# A minibinder against glycine cleavage system H protein

The target, glycine cleavage system H protein: MEENTMSETRYTTDHEWARSEEDGIATIGITEFAQEQLGDIVFVDLPETGSIFDAGEEIAVIESVKAAAELNTPLTGEIVEVNEELADSPELVNESPTDEGWFCKIQMSELSEFDALMDEQQYEDYTSNLE

The starting 93-residue minibinder: SSAYEGMSREEKIAYLEDLLARIIKTAELIKGVVPVLKVEIPEFQRRGGSLSKDEAEAKPLDPRRLPRLSKEHERLKKKIPEIKRMLRELRGQ

Predicted structure:
Amino acid sequence: MEENTMSETRYTTDHEWARSEEDGIATIGITEFAQEQLGDIVFVDLPETGSIFDAGEEIAVIESVKAAAELNTPLTGEIVEVNEELADSPELVNESPTDEGWFCKIQMSELSEFDALMDEQQYEDYTSNLE
Amino acid sequence: SSAYEGMSREEKIAYLEDLLARIIKTAELIKGVVPVLKVEIPEFQRRGGSLSKDEAEAKPLDPRRLPRLSKEHERLKKKIPEIKRMLRELRGQ
């Protein structure tokens, strides 16, 4: 019997999420936990489409009223899309961090990197120990 | 965008009103942070100064944020009158 799994979300200890899409593309953003810690987000500096990054490299900067933070890509690949809505509506990252507040989409060149990320349960355990 | 161009006149007005409100709020939040970043932390500490509510919430104070936030603030200030003009045109004013 075939399992019908269309997408899966994985997490980093730096509070980034990555969601697998079709054709080896992943969507990247920050978690609900991260946006709560940052407070009101006032500006997001997004990467250029076509740029290539190695896993762990900074691909965006997030400015909030409290602090600045880096978004580091959890995945090696090429940026194929960015969320242009964040230029005028950075608060989408606060209001809908895992849906409308996505940052960019990356064409993964190392698919095994995704499988090495934390699943939802591992991430929940991780964040529960931070408080 | 093509989504915006496909909206009715009333939908465009509602969209631009919401966008304007969000942009003004963001510009005001940045305005509260920029003065804190321009003041050296040792100067505040030496004088025993107090911070506004927005300034107190901007911690730690990192001067590296200043160029990006200042640039974004100026960008938003320019967009506000542009959106207001678009709204006047859609409303027939």

The site has a strand region and a helical region. The target's strands present hydrophobic Val42, Phe43 and Val61 alongside acidic Glu63, with Val65 and Lys66 on an adjoining loop. Its helical region carries an acidic patch of Asp88, Glu91 and Glu95. The binder spans both regions, chiefly with helices 2 and 4.

All structures and binding effects described here are inferred by computation, and none is measured. Each round compares one substitution with the parent sequence, meaning the best design so far, and only an improvement is carried forward.

## Around the target's Val65 loop and acidic side chains

Round 1 makes p.Ala58Leu, which is predicted to be very harmful. In binder helix 3, Ala58 only grazes target Val65, and with leucine the binder cannot be placed reliably. A light contact need not mean spare room: the larger side chain may crowd the loop.

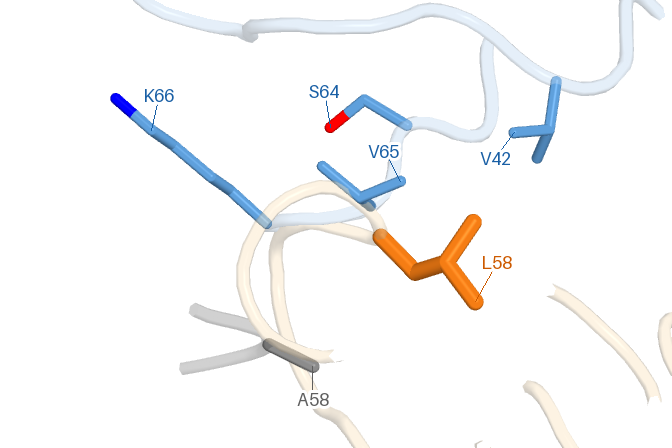
Binder p.Ala58Leu is overlaid on the parent pose near target Val42, Ser64, Val65 and Lys66, with the old side chain gray, the new one orange and target residues blue. The close-ups each come from a single predicted structure, whose polar contacts are dashed; only those that persist from model to model count as bonds in the text.

In round 2, p.Arg65Tyr is predicted to be strongly harmful. Arg65, in binder helix 4, forms a salt bridge with target Glu63, hydrogen-bonds to the backbone of target Ser64 and rests against target Ala67 and Ala68. The variant yields no dependable complex, plausibly because tyrosine lacks arginine's charge and its fan of hydrogen-bond donors.

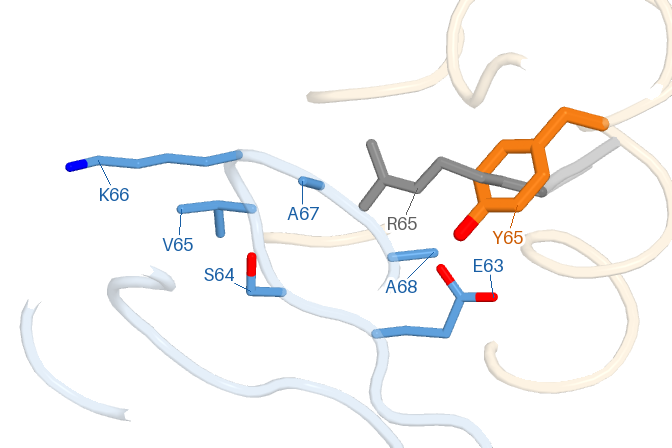
Binder p.Arg65Tyr is laid onto the parent pose beside target residues Glu63 through Ala68.

Round 3 tries p.Leu19Gly, with a very harmful predicted effect. Leu19, in binder helix 2, lies against target Asp88, while the glycine variant has no trustworthy placement. Glycine removes the packing surface and tends to loosen helices, and either change could be responsible.

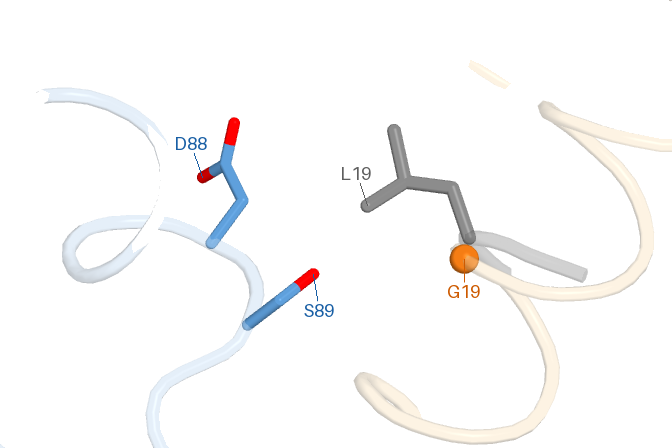
Target Asp88 and Ser89 appear with binder p.Leu19Gly, overlaid on the parent pose.

For p.Arg75Val, in round 4, the prediction is severe harm. From binder helix 4, Arg75 pairs with the charge of target Asp88 and hydrogen-bonds to the backbone of target Ala87. A short, nonpolar valine side chain can do neither, which probably explains why the modelled complex becomes uncertain.

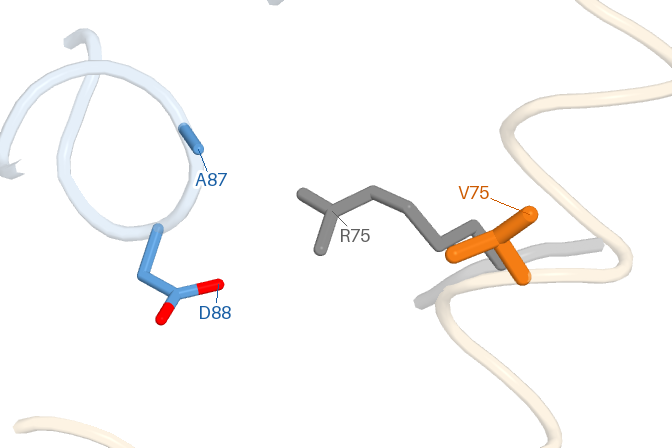
Binder p.Arg75Val is shown on the parent pose with target Ala87 and Asp88.

Round 5 introduces p.Arg68Tyr, predicted to be highly harmful. Arg68 of binder helix 4 leans on target Val61 and forms a salt bridge with target Glu63. With tyrosine, no convincing arrangement emerges. A ring could in principle supply packing, so the likelier problem is its missing charge or its rigid shape.

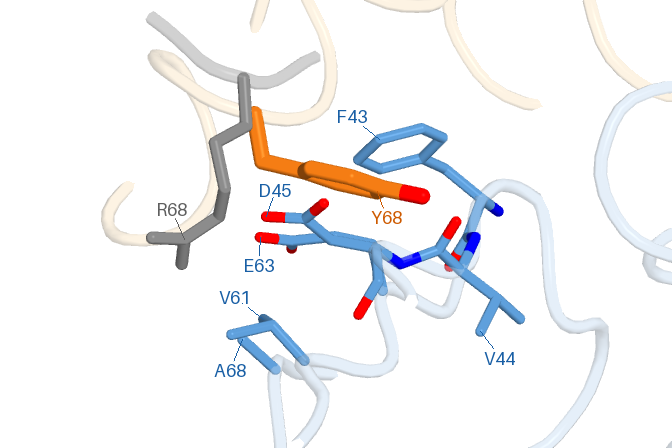
Binder p.Arg68Tyr is superimposed on the parent pose near target Phe43, Val61 and Glu63.

The substitution in round 6, p.Arg75Lys, is predicted to be very harmful. Lysine keeps the charge that binder Arg75 offers target Asp88, yet the binder's position becomes doubtful. Taken with the valine result, this suggests that the site needs arginine's reach and its flat guanidinium group, which can engage target Asp88 and the Ala87 backbone together.

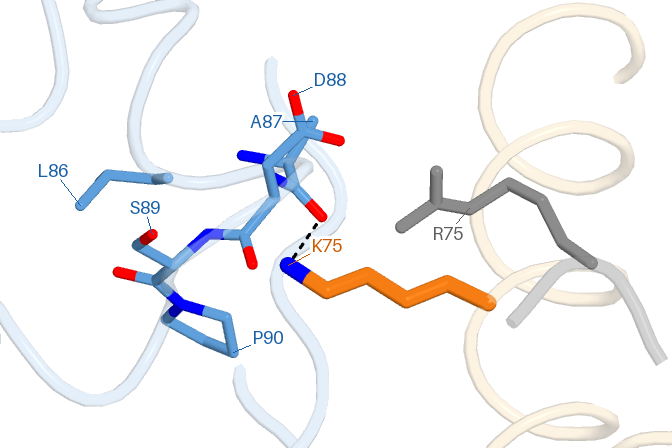
Binder p.Arg75Lys is shown beside target residues Leu86 through Pro90.

In round 7, p.Arg22Tyr is computed to be strongly harmful. Arg22, in binder helix 2, lies along target Glu91 and makes salt bridges with it and with target Glu95. The variant has no reliable docking geometry, presumably because a neutral ring cannot complement these carboxylates.

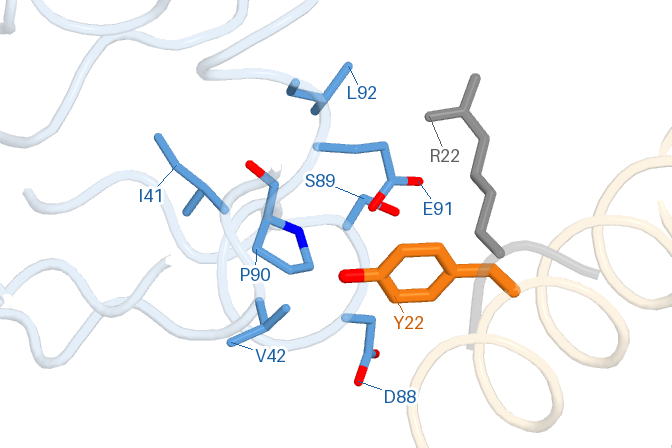
Binder p.Arg22Tyr is overlaid on the parent pose among target residues including Val42, Asp88 and Glu91.

Round 8 brings p.Lys79Tyr and a prediction of severe harm. Lys79, in binder helix 4, only brushes target Asp88, yet tyrosine leaves the complex unresolved. So faint a contact does not explain the loss, although a positive charge may matter near an acidic patch even without close packing.

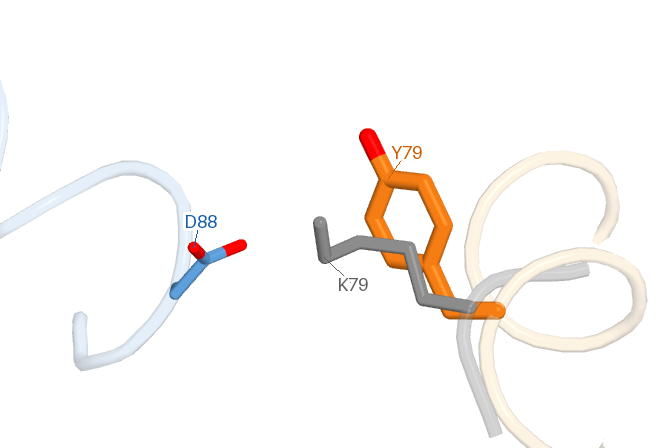
Target Asp88 is drawn with binder p.Lys79Tyr, laid onto the parent pose.

## Along the target's Glu63 to Ala68 segment

Round 9 makes p.Ala58Val, which is predicted to be very harmful. The glancing contact of binder Ala58 with target Val65 disappears, valine finds no lasting partner, and the binder shifts. Since leucine also fares badly, this position seems to favor a small residue.

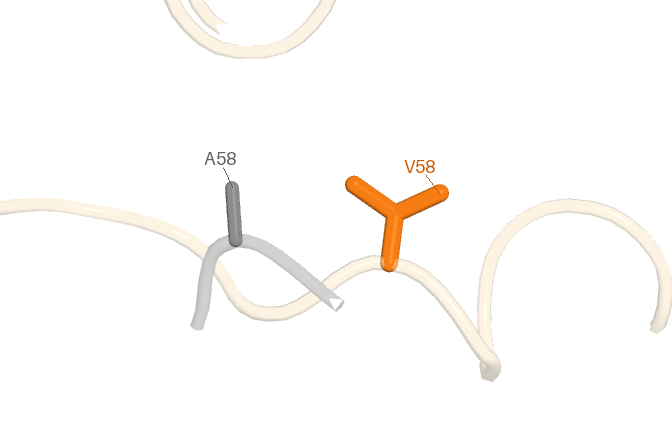
Binder p.Ala58Val is shown with the old binder laid onto the new pose and no target residue near enough to draw.

In round 10, p.Val33Phe is predicted to be highly harmful. Val33, in binder helix 2, just reaches target Val65, and the phenylalanine variant cannot be positioned with confidence. Hydrophobic chemistry should suit a valine neighbor, so the broad, rigid ring is the likely difficulty.

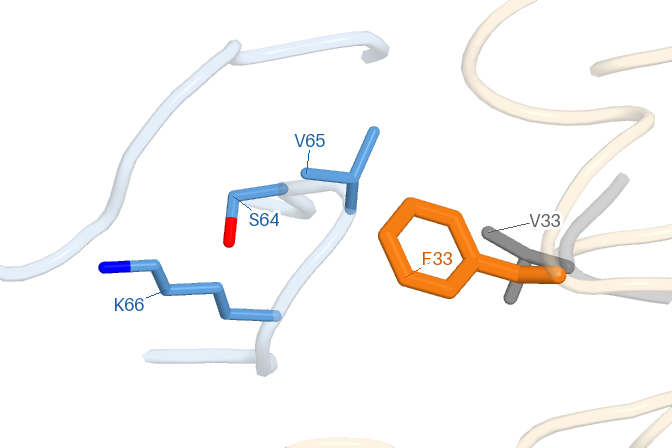
Binder p.Val33Phe is superimposed on the parent pose beside target Ser64, Val65 and Lys66.

With p.Arg65Lys in round 11, the predicted effect is strongly harmful. Lysine could still pair with target Glu63, but no credible complex forms in the model. Its single amino group may be unable to serve both that carboxylate and the target's Ser64 backbone as binder Arg65 does. Conserving charge does not necessarily conserve geometry.

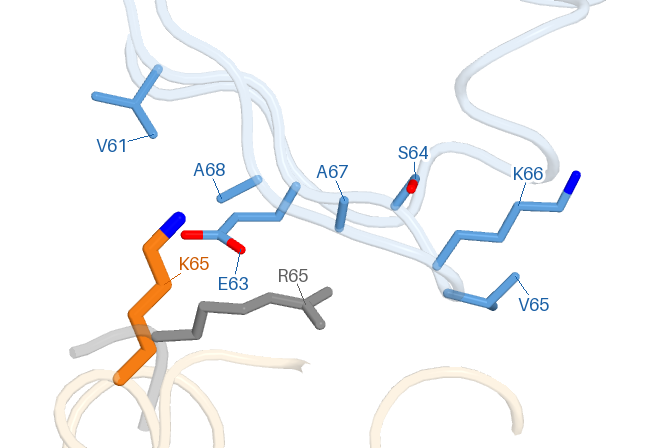
Binder p.Arg65Lys appears on the parent pose with target Val61 and Glu63 through Ala68.

Round 12 tries p.Arg65Pro, predicted to be severely harmful. Proline cannot reproduce the arginine's polar bonds to target Glu63 and Ser64, and it may distort binder helix 4. The binding geometry becomes uncertain, as with tyrosine and lysine, pointing to the lost guanidinium group as a shared cause.

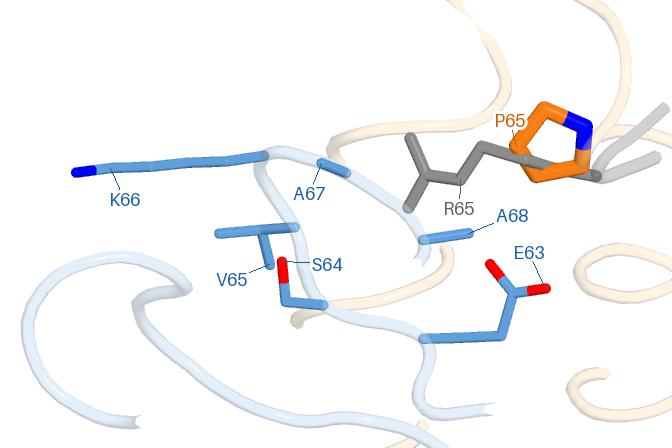
Target residues Glu63 through Ala68 accompany binder p.Arg65Pro, overlaid on the parent pose.

For round 13, p.Lys59Asp, the computed outcome is very harmful. Lys59 of binder helix 3 skims target Lys66 and Ala67, and the aspartate variant lacks a dependable placement. Those contacts do not explain the result, since aspartate might be expected to suit a nearby lysine. Repulsion from the generally acidic target is one possibility.

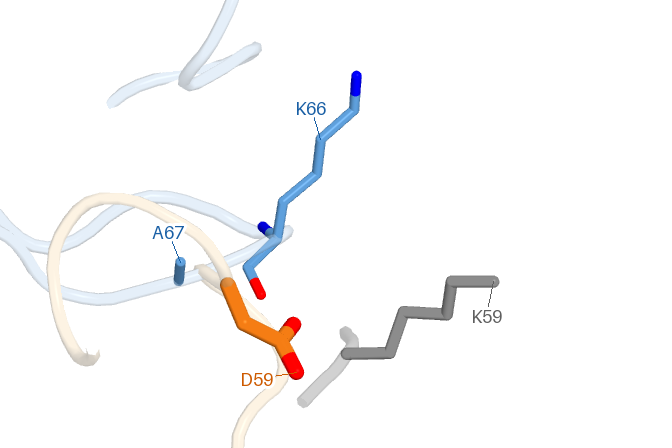
Binder p.Lys59Asp is laid onto the parent pose near target Lys66 and Ala67.

In round 14, p.Leu69Asn is predicted to be strongly harmful. Leu69, in binder helix 4, sits against target Glu63, whereas asparagine gives no well-defined complex. Glutamate has a nonpolar stem beneath its charged tip, which a smaller, polar side chain may cover poorly.

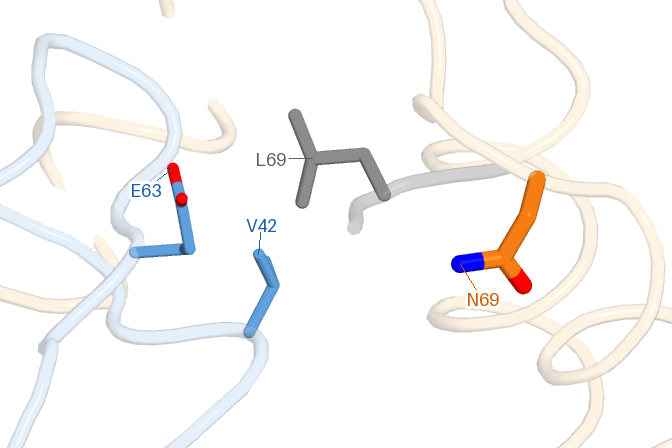
Binder p.Leu69Asn is shown on the parent pose with target Val42 and Glu63.

Round 15 introduces p.Leu69Ile, with a highly harmful predicted effect. Isoleucine matches leucine in size and hydrophobicity, yet the packing against target Glu63 gives way to an unreliable placement. It branches closer to the backbone, so binder position 69 appears to need leucine's shape as well as its nonpolar character.

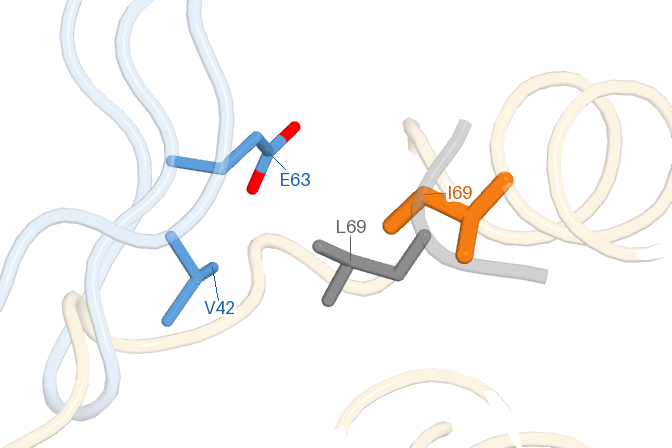
Target Val42 and Glu63 appear with binder p.Leu69Ile, superimposed on the parent pose.

## The target's Val42, Val65 and Ala67 surface

In round 16, p.Val33Met is predicted to be very helpful. Where binder Val33 only grazes target Val65, methionine packs against both Val42 and Val65 of the target. Its long, flexible chain probably reaches a surface that valine is too short for and phenylalanine too rigid to fit. Elsewhere, binder Lys79 now settles against target Asp88. This variant replaces the starting design as the parent sequence.

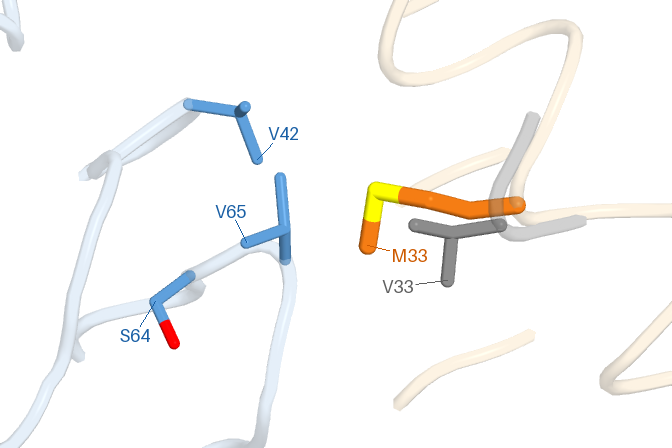
Binder p.Val33Met is shown with target Val42, Ser64 and Val65.

Round 17 adds p.Ile30Met to the new parent sequence and is predicted to be very harmful. Ile30, in binder helix 2, rests on target Val42, and with methionine the binder's position is no longer clear. This contact may already be snug with compact, branched isoleucine, leaving no use for extra length. Ile30 stays.

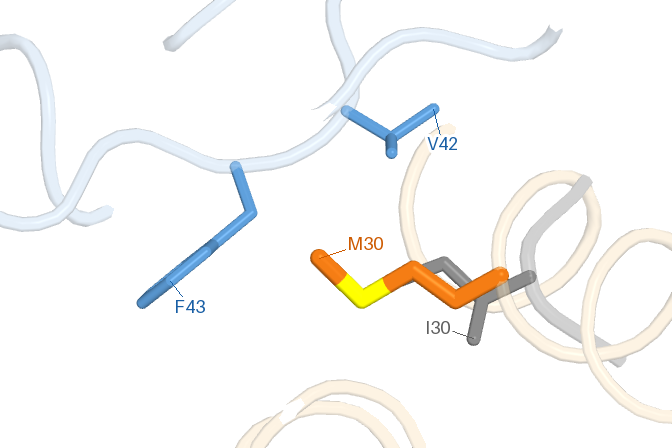
Binder p.Ile30Met is overlaid on the parent pose beside target Val42 and Phe43.

For p.Met33Trp, in round 18, the prediction is severe harm. Binder Met33 spans target Val42 and Val65, but tryptophan produces no convincing complex. Both aromatic residues tried here fare badly, which suggests room for a slender chain but little for a ring. Met33 is kept.

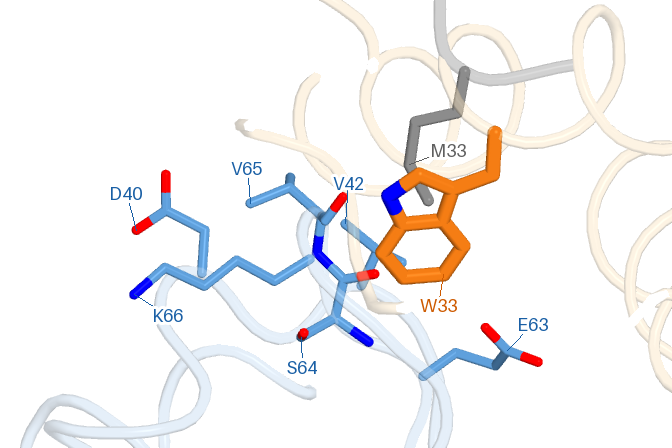
Binder p.Met33Trp is laid onto the parent pose near target Asp40, Val42 and Glu63 through Lys66.

Round 19 makes p.Pro60Ala, which is predicted to be helpful. Pro60, in binder helix 3, presses against target Ala67, whereas alanine only lightly meets target Lys66 and Ala67. Reduced contact does not itself explain the gain. Replacing proline frees the backbone and restores an amide hydrogen, which may let this segment sit more comfortably. The substitution is carried forward.

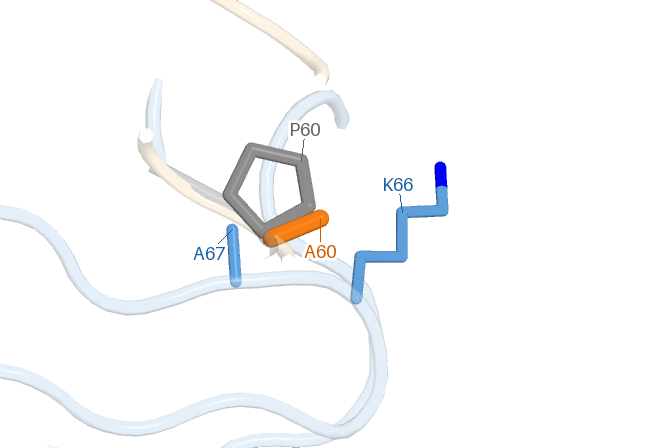
Binder p.Pro60Ala is shown beside target Lys66 and Ala67.

## The whole interface

The best design overall carries p.Val33Met + p.Pro60Ala: SSAYEGMSREEKIAYLEDLLARIIKTAELIKGMVPVLKVEIPEFQRRGGSLSKDEAEAKALDPRRLPRLSKEHERLKKKIPEIKRMLRELRGQ

It is predicted to be far better than the start, and its interface is modelled with confidence. Alongside the starting contacts and those of binder Met33, binder Ile23 packs against target Asp88, and binder Lys79 forms a salt bridge with that same aspartate. A hydrogen bond also joins the backbones of binder Lys59 and target Ala68.

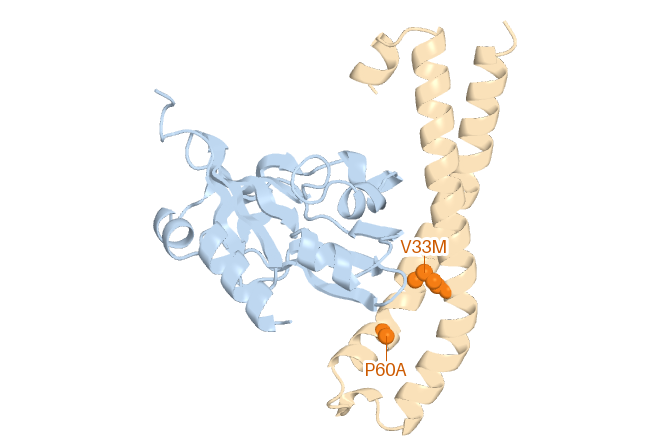
The final complex shows the target in pale blue and the binder in pale orange, with the side chains from p.Val33Met + p.Pro60Ala as orange spheres.

The predictions favor a binder that meets this target's acidic side chains with positive ones: Arg65 and Arg68 at target Glu63, Arg75 and Lys79 at target Asp88, and Arg22 at target Glu91 and Glu95. At binder positions 65 and 75, where the side chain also bonds to target backbone, they favor arginine even over lysine.

They also favor closely fitted aliphatic packing, with binder Leu19 against target Asp88, binder Leu69 against target Glu63, binder Ile30 on target Val42, and a flexible binder Met33 across target Val42 and Val65. In binder helix 3, they prefer alanine at positions 58 and 60 and lysine at 59. Binder Ile23, Thr26, Leu29 and Glu72 also touch the target, but their preferences are untested.

In the binder, the predictions argue against aromatic rings at position 33 or in place of the interface's positive residues, extra bulk at 58, aspartate at 59 and glycine at 19. Even conservative swaps at positions 30 and 69 are disfavored, so side-chain shape appears to matter as much as chemical class.